# Mutating a minibinder against the bacterial periplasmic protein p19

A site made of strands and loops poses a mixed chemical problem. On the bacterial periplasmic protein p19, a binder had to accommodate backbone groups that hydrogen-bond, nonpolar side chains and charges of both signs, all close together. All structures and binding effects described here were inferred by computation, not measured.

Target sequence: MIKKVLSVVAAAAVISTNLFAGEVPIGDPKELNGMEIAAVYLQPIEMEPRGIDLAASLADIHLEADIHALKNNPNGFPEGFWMPYLTIAYELKNTDTGAIKRGTLMPMVADDGPHYGANIAMEKDKKGGFGVGNYELTFYISNPEKQGFGRHVDEETGVGKWFEPFKVDYKFKYTGTPK

Starting binder, 94 residues: MSERLKEILKNVKVHWEMDEIPDGESKTTTVELRMYVFVPVLSPEDFLKPELVKVELEGELDSDDPELVKEFIEEVYEEALEQLIPKIKKALSQ

A model of the two together, with the target as the first chain:
Amino acid sequence: MIKKVLSVVAAAAVISTNLFAGEVPIGDPKELNGMEIAAVYLQPIEMEPRGIDLAASLADIHLEADIHALKNNPNGFPEGFWMPYLTIAYELKNTDTGAIKRGTLMPMVADDGPHYGANIAMEKDKKGGFGVGNYELTFYISNPEKQGFGRHVDEETGVGKWFEPFKVDYKFKYTGTPK
Amino acid sequence: MSERLKEILKNVKVHWEMDEIPDGESKTTTVELRMYVFVPVLSPEDFLKPELVKVELEGELDSDDPELVKEFIEEVYEEALEQLIPKIKKALSQ
């Protein structure tokens, strides 16, 4: 018999100031579809609106996708511009334990600019399997049209067609919450 | 269902996490889902004030069967919607 458990979890609102100690790179940046796609993690952060991201007190990291236009971006973005309205999911696999965490990344802004991110429980995850160890990270990325972001298509001002959904992969060793 | 409620439901967003945890030769699947929407609340005193309405739900399934996992995820999503709608209605009554 398959066991199903559903429960209502009250949103925890925690007011605290998290100062970034520095970003830890996850593998090497990828260049694809006119974008530089970098993965990093840092210590947990506090975001508003409250109760949407996992509270910093429950998390071990803030995972980030840092995605900026390359030179000659075909969709009209100048080199270095942040790529807005992307739909991003991640898959994080501990290859030592076989545990897999999947989730969404949300757009937000920090003192160094906008990014896509989420607070994540790693060793704090009571289900286990996400401690210090070897990991594979995958980002699944869909273009801005999925969120209703328009583009010009006329001869005078038009830009190139959007990319099809794609993924990028990284490998890294997780050594615990950065300081 | 009112036309305004239907329009608001079109703007619902989700932030989710799904874990697959090895348990011997099988896997346990867990889902945490946060469902939310900004509801425009109109009053003569405050003009238009968007209100965040949200639900957080979690669930667990002792299986890695793709068909059961898909059905489980759909049930979590539907339960979250059922909980969100009364909160939207409360926000609209202000």

The binder's first strand paired with a target strand, with Trp16, Met18 and Glu20 making backbone hydrogen bonds to target Thr104, Arg102 and Ile100, respectively. Its second and third strands met the target loop around Ile52. Each variant was compared with its parent, the best design up to that point.

## Histidine 15 to arginine, isoleucine 21 to leucine

This pair appeared detrimental to predicted binding. On the first strand, His15 had rested against target Ile52, Thr104 and Met106. Arginine still hydrogen-bonded to Thr104 and added a salt bridge to target Asp53, but packed only against Met106. Leu21, like isoleucine, touched target Lys127 and Phe130. Lost packing may have outweighed the new charge pair, although neither mutation was tested alone.

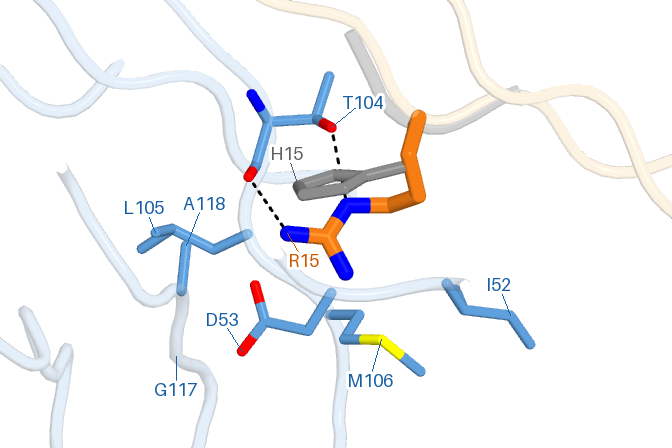
Histidine 15 to arginine, with the old side chain gray, the new one orange and target residues, including Ile52, Asp53, Thr104 and Met106, blue. The close-ups each come from a single predicted structure, whose polar contacts are dashed; the discussion ignores those that don't recur across predictions.

## Aspartate 19 to histidine, lysine 27 to phenylalanine, glutamate 58 to arginine, glutamate 60 to arginine

This mutant was expected to bind less avidly than the parent. Asp19, on the first strand, had formed salt bridges with target Lys101 and Lys127. Histidine traded both for a hydrogen bond to target Asp125, and binder Ile21 lost contact with target Phe130. The other mutated positions had no lasting target contacts, so removing an acid from between two lysines was the likeliest cost.

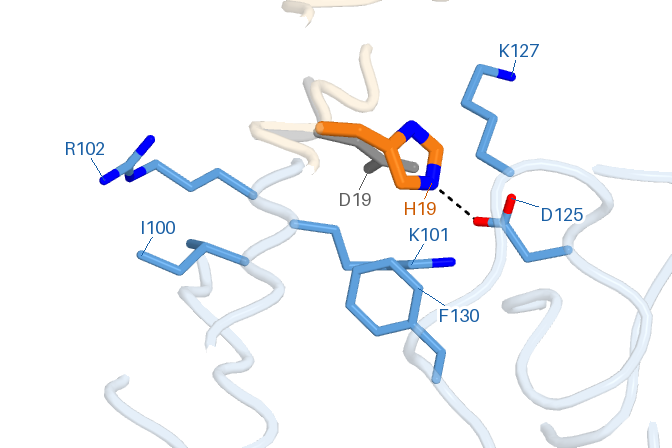
Aspartate 19 to histidine, beside target Lys101, Asp125, Lys127 and Phe130.

## Aspartate 19 to phenylalanine, tyrosine 36 to leucine

With these mutations in place, the binder fell far below the parent in predicted binding. No reliable complex emerged, leaving the new contacts unknown. Phenylalanine could not supply the salt bridges of Asp19, and leucine removed a second-strand ring that had lain against target Ile52. Either loss could have mattered.

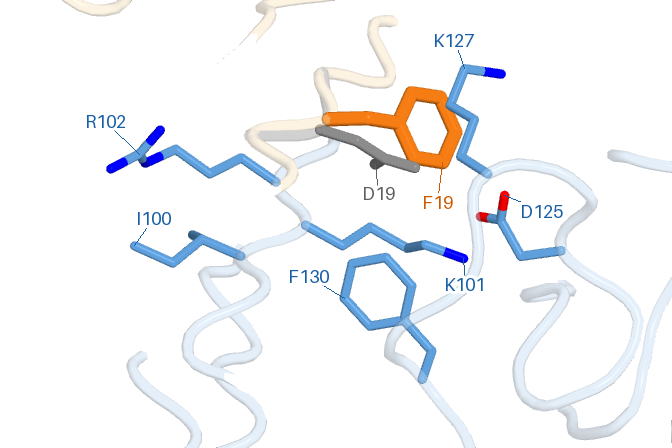
Aspartate 19 to phenylalanine, with target Lys101, Lys127 and Phe130.

## Threonine 30 to valine, arginine 34 to valine

These second-strand mutations left modelled binding about as it was, and the parent was retained. Val30 preserved the contact with target Lys127. Val34 gave up arginine's hydrogen bond to the backbone of target Ile52 but still leaned on that residue, suggesting that nonpolar contact could suffice here.

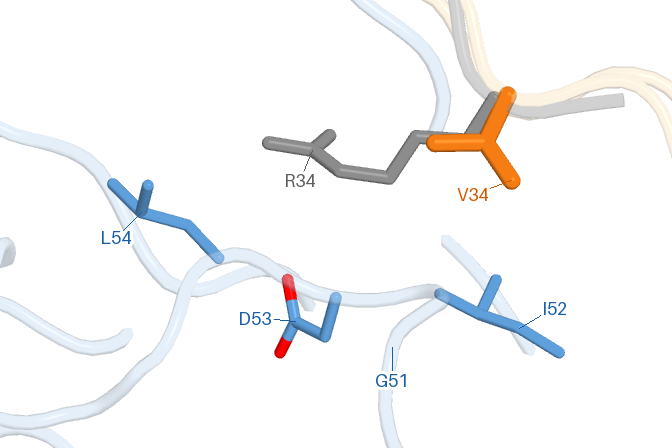
Arginine 34 to valine, beside the target loop from Gly51 to Leu54.

## Glutamate 20 to threonine, lysine 54 to proline

The computed verdict on this pair was weaker binding. Thr20 maintained backbone pairing with target Ile100 but lost the salt bridge to target Arg102. On the third strand, Lys54 had touched target Gly51 and hydrogen-bonded to the backbone of target Arg50. Proline, generally a poor fit in strands, did neither. The binder also shifted on the target, and both mutations may have contributed.

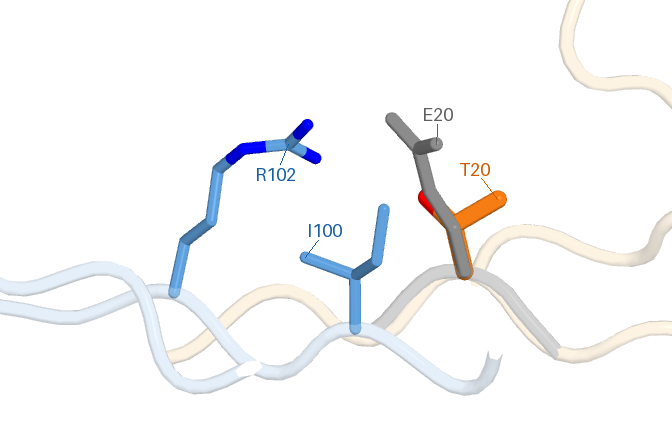
Glutamate 20 to threonine, with target Ile100 and Arg102.

## Serine 26 to threonine, leucine 57 to lysine, leucine 81 to methionine, serine 93 to glutamate

This set appeared beneficial to predicted binding, and all four mutations were carried into the new parent. Position 26 lay in a loop, 57 in the third strand, and 81 and 93 in the second helix. None touched the target consistently, before or after. Binder Leu52 gained a contact with target Pro49, but the contacts did not reveal how the mutations helped.

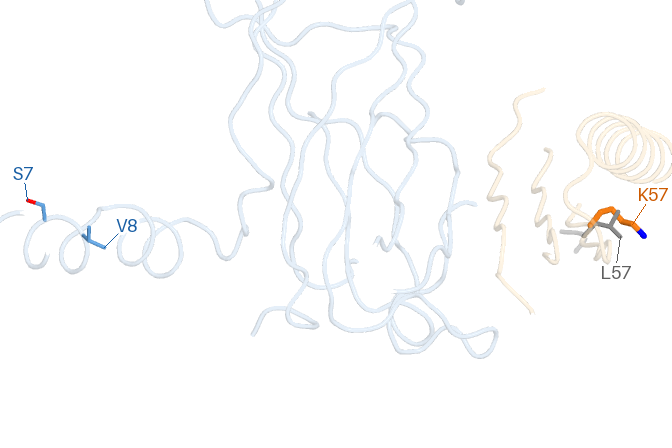
Leucine 57 to lysine, with target Ser7 and Val8.

## Histidine 15 to methionine, tryptophan 16 to tyrosine, glutamate 17 to tyrosine, proline 22 to leucine

This mutant was expected to bind far less avidly than its new parent, and it could not be placed reliably on the target. In the parent, His15 and Trp16 had packed against target Thr104, while Pro22 lay against target Gly98 and Ala99. Glu17 had made a hydrogen bond to target Tyr90 and a salt bridge to target Lys101. Changing so much of the pairing strand probably disrupted its fit.

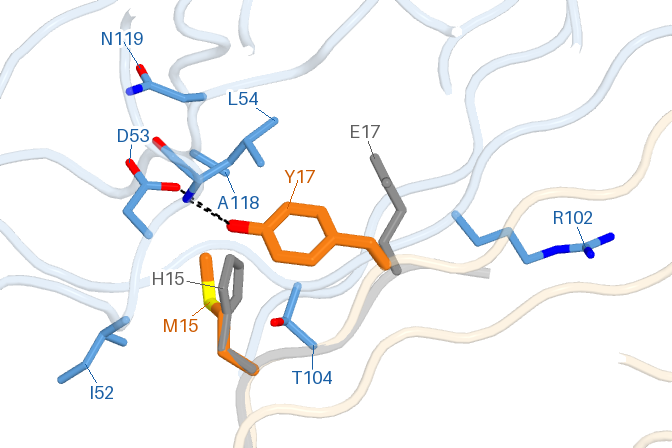
Glutamate 17 to tyrosine and histidine 15 to methionine, with target Ile52, Arg102 and Thr104.

## Glutamate 74 to glutamine, glutamate 75 to serine

With both mutations in place, the binder roughly matched the parent in predicted binding, and neither was kept. These second-helix positions made no persistent target contact in either design, which may explain why removing two negative charges mattered little.

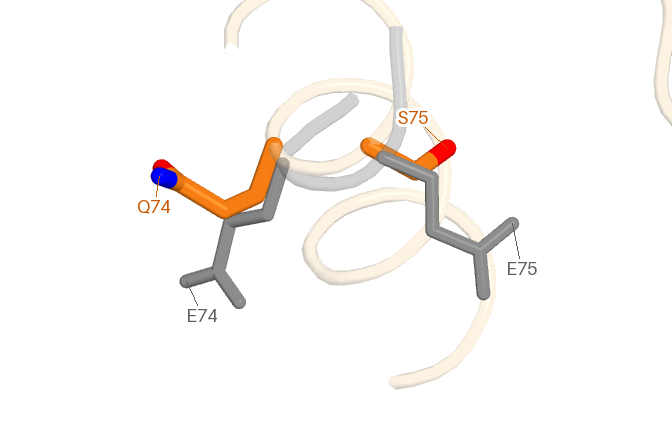
Glutamate 74 to glutamine and glutamate 75 to serine, with no target residue near enough to draw.

## Glutamate 17 to arginine, tyrosine 36 to phenylalanine, phenylalanine 38 to leucine, lysine 54 to histidine

These mutations, spread over three strands, greatly weakened modelled binding. Arg17 abandoned target Tyr90 and Lys101 for target Leu54, plausibly because it now shared the lysine's charge. Phe36 still touched target Ile52, but Leu38 lost a glancing contact with target Pro49. His54 lay against target Gly51 and Ile52 without lysine's hydrogen bond to Arg50. Binder Asp19 also lost its salt bridge to target Lys127, so the charge reversal was only one possible cause.

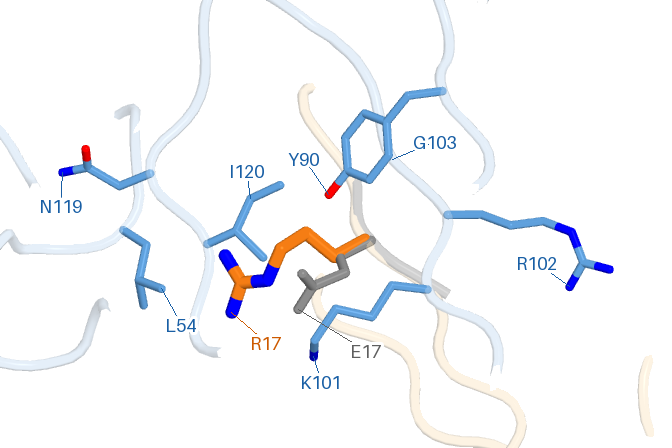
Glutamate 17 to arginine, with target Leu54, Tyr90 and Lys101.

## Glutamate 17 to tyrosine, methionine 18 to glutamate, glutamate 20 to phenylalanine, arginine 34 to tryptophan

The computed verdict on this combination was much weaker binding. Tyr17 only grazed the target and Phe20 settled against target Ile100, at the expense of salt bridges to target Lys101 and Arg102. Backbone pairing at positions 18 and 20 survived, and Glu18 made its own bridge to Arg102. Trp34 spread across target Ile52, Asp53 and Leu54 but lacked arginine's hydrogen bonds to that loop. The added contacts apparently failed to repay the polar ones lost.

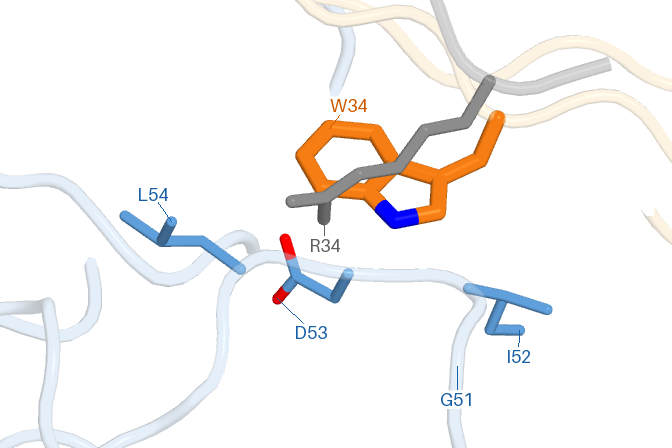
Arginine 34 to tryptophan, beside target Ile52, Asp53 and Leu54.

## Aspartate 19 to tyrosine, threonine 30 to glutamate

This pair appeared highly detrimental to predicted binding. Tyr19 touched target Lys101 and Lys127 but could not balance their charge. Glu30 added a salt bridge to Lys127, where threonine had only packed, while binder Ile21 and Pro22 lost contact with target Phe130 and Gly98, respectively. An acid on the neighbouring strand seemed unable to stand in for Asp19, at least with a bulky ring in its place.

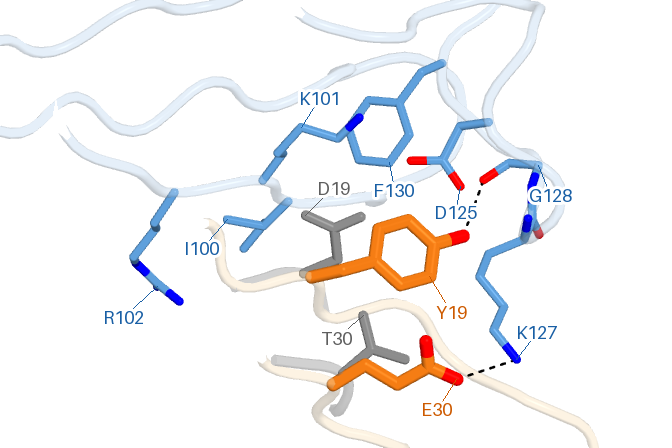
Aspartate 19 to tyrosine and threonine 30 to glutamate, with target Lys101, Lys127 and Phe130.

## Methionine 18 to arginine, aspartate 19 to glutamate, glutamate 20 to glutamine, arginine 34 to glutamate

This mutant was expected to bind far less avidly than the parent, and it gave no trustworthy bound structure. Judging from the parent, Arg18 would have put a positive charge near target Arg102 just as Gln20 removed that residue's acidic partner. Glu34 could not donate arginine's hydrogen bonds to the target loop. Glu19 retained its charge, and the effect of its extra length could not be separated from the rest.

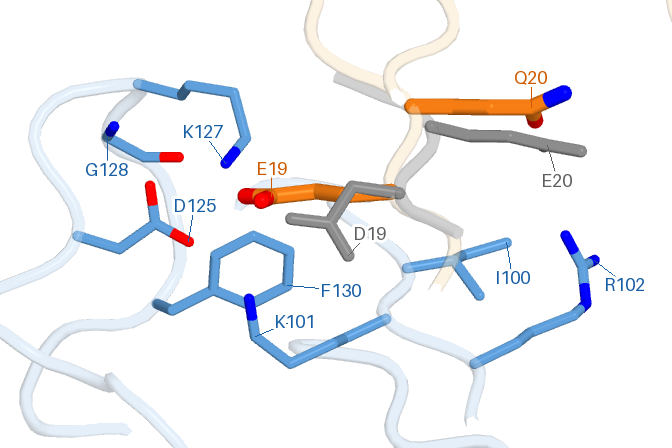
Aspartate 19 to glutamate and glutamate 20 to glutamine, laid onto the parent's pose, with target Lys101, Arg102 and Lys127.

## Histidine 15 to serine, arginine 34 to serine

Shortening these two side chains sharply weakened modelled binding. Ser15 still hydrogen-bonded to target Thr104 but lost all of histidine's packing. Ser34 no longer reached the target loop, and binder Leu52 parted from target Pro49. Together with the earlier tolerance of Val34, this suggested that the region needed enough side-chain bulk to pack.

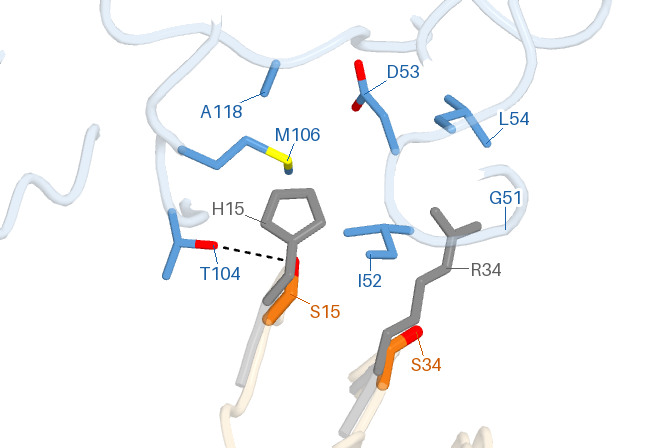
Histidine 15 to serine and arginine 34 to serine, with target Ile52, Thr104 and Met106.

## Glutamate 32 to lysine, lysine 70 to alanine

With these mutations in place, the binder outperformed the parent in predicted binding, and both were carried forward. On the second strand, Glu32 had lacked a stable target partner, whereas Lys32 formed a salt bridge with target Asp125. Binder His15 exchanged packing on target Ile52 and Thr104 for contact with Asp53, gaining hydrogen bonds to that aspartate and the Thr104 backbone. Binder Glu17 lost its hydrogen bond to target Tyr90. Position 70, in the second helix, stayed out of the interface, making the new charge pair the likelier, though unproven, explanation.

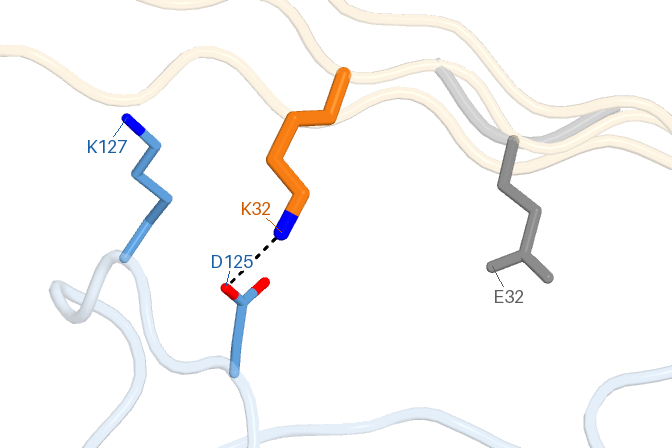
Glutamate 32 to lysine, with the old binder laid onto the new pose beside target Asp125 and Lys127.

## Lysine 13 to tyrosine, isoleucine 21 to tryptophan, tyrosine 36 to isoleucine, lysine 54 to asparagine

The computed verdict was much weaker binding than in the new parent, with no dependable complex to inspect. Lys13 had only brushed target Gln147, but Ile21 had packed against target Lys127 and Phe130, where tryptophan may have been too large. Tyr36 had come to hydrogen-bond to the backbone of target Asp53 and Leu54, which an isoleucine side chain could not do. Asn54 may also have been too short to reach target Arg50.

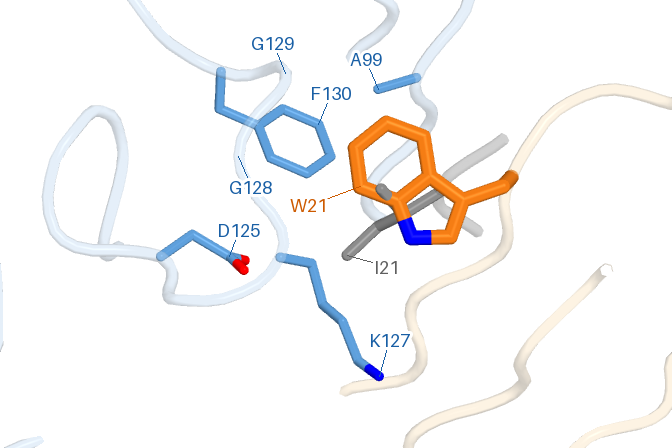
Isoleucine 21 to tryptophan, with target Ala99, Lys127 and Phe130.

## The resulting design and what the site asked for

The best design combined serine 26 to threonine, glutamate 32 to lysine, leucine 57 to lysine, lysine 70 to alanine, leucine 81 to methionine and serine 93 to glutamate. It was predicted to bind far better than the starting binder, with a confidently modelled interface.

Final sequence: MSERLKEILKNVKVHWEMDEIPDGETKTTTVKLRMYVFVPVLSPEDFLKPELVKVEKEGELDSDDPELVAEFIEEVYEEAMEQLIPKIKKALEQ

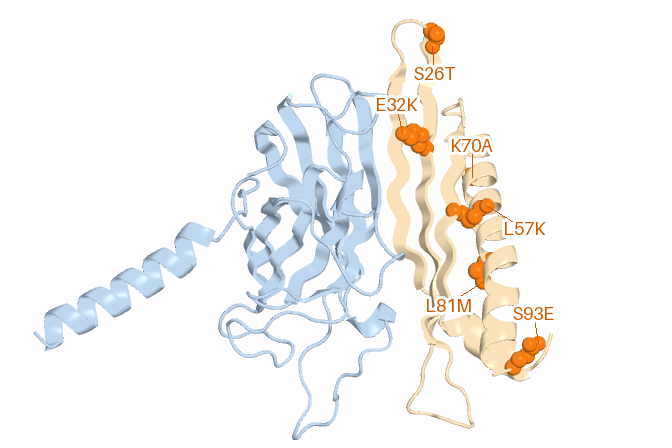
The whole final complex, with the target pale blue, the binder pale orange and side chains that differ from the start as orange spheres.

The predictions favored a binder strand paired to the target backbone through positions 16, 18 and 20, with acids at 17, 19 and 20 facing target Lys101 and Arg102. They also favored a design with lysine at 32, opposite target Asp125. Around these charges, the best design kept histidine at 15 for packing and hydrogen bonding, and compact nonpolar residues at 21 and 22. It held the target's Ile52 loop with Tyr36 and Lys54 as hydrogen-bond partners, Phe38 and Leu52 as nonpolar contacts, and enough bulk at 34 to pack.

The predictions disfavored variants that neutralized or reversed the first-strand acids, shrank positions 15 and 34 together, or replaced Tyr36 or Lys54. Because every variant combined mutations, these preferences for individual positions remained inferences.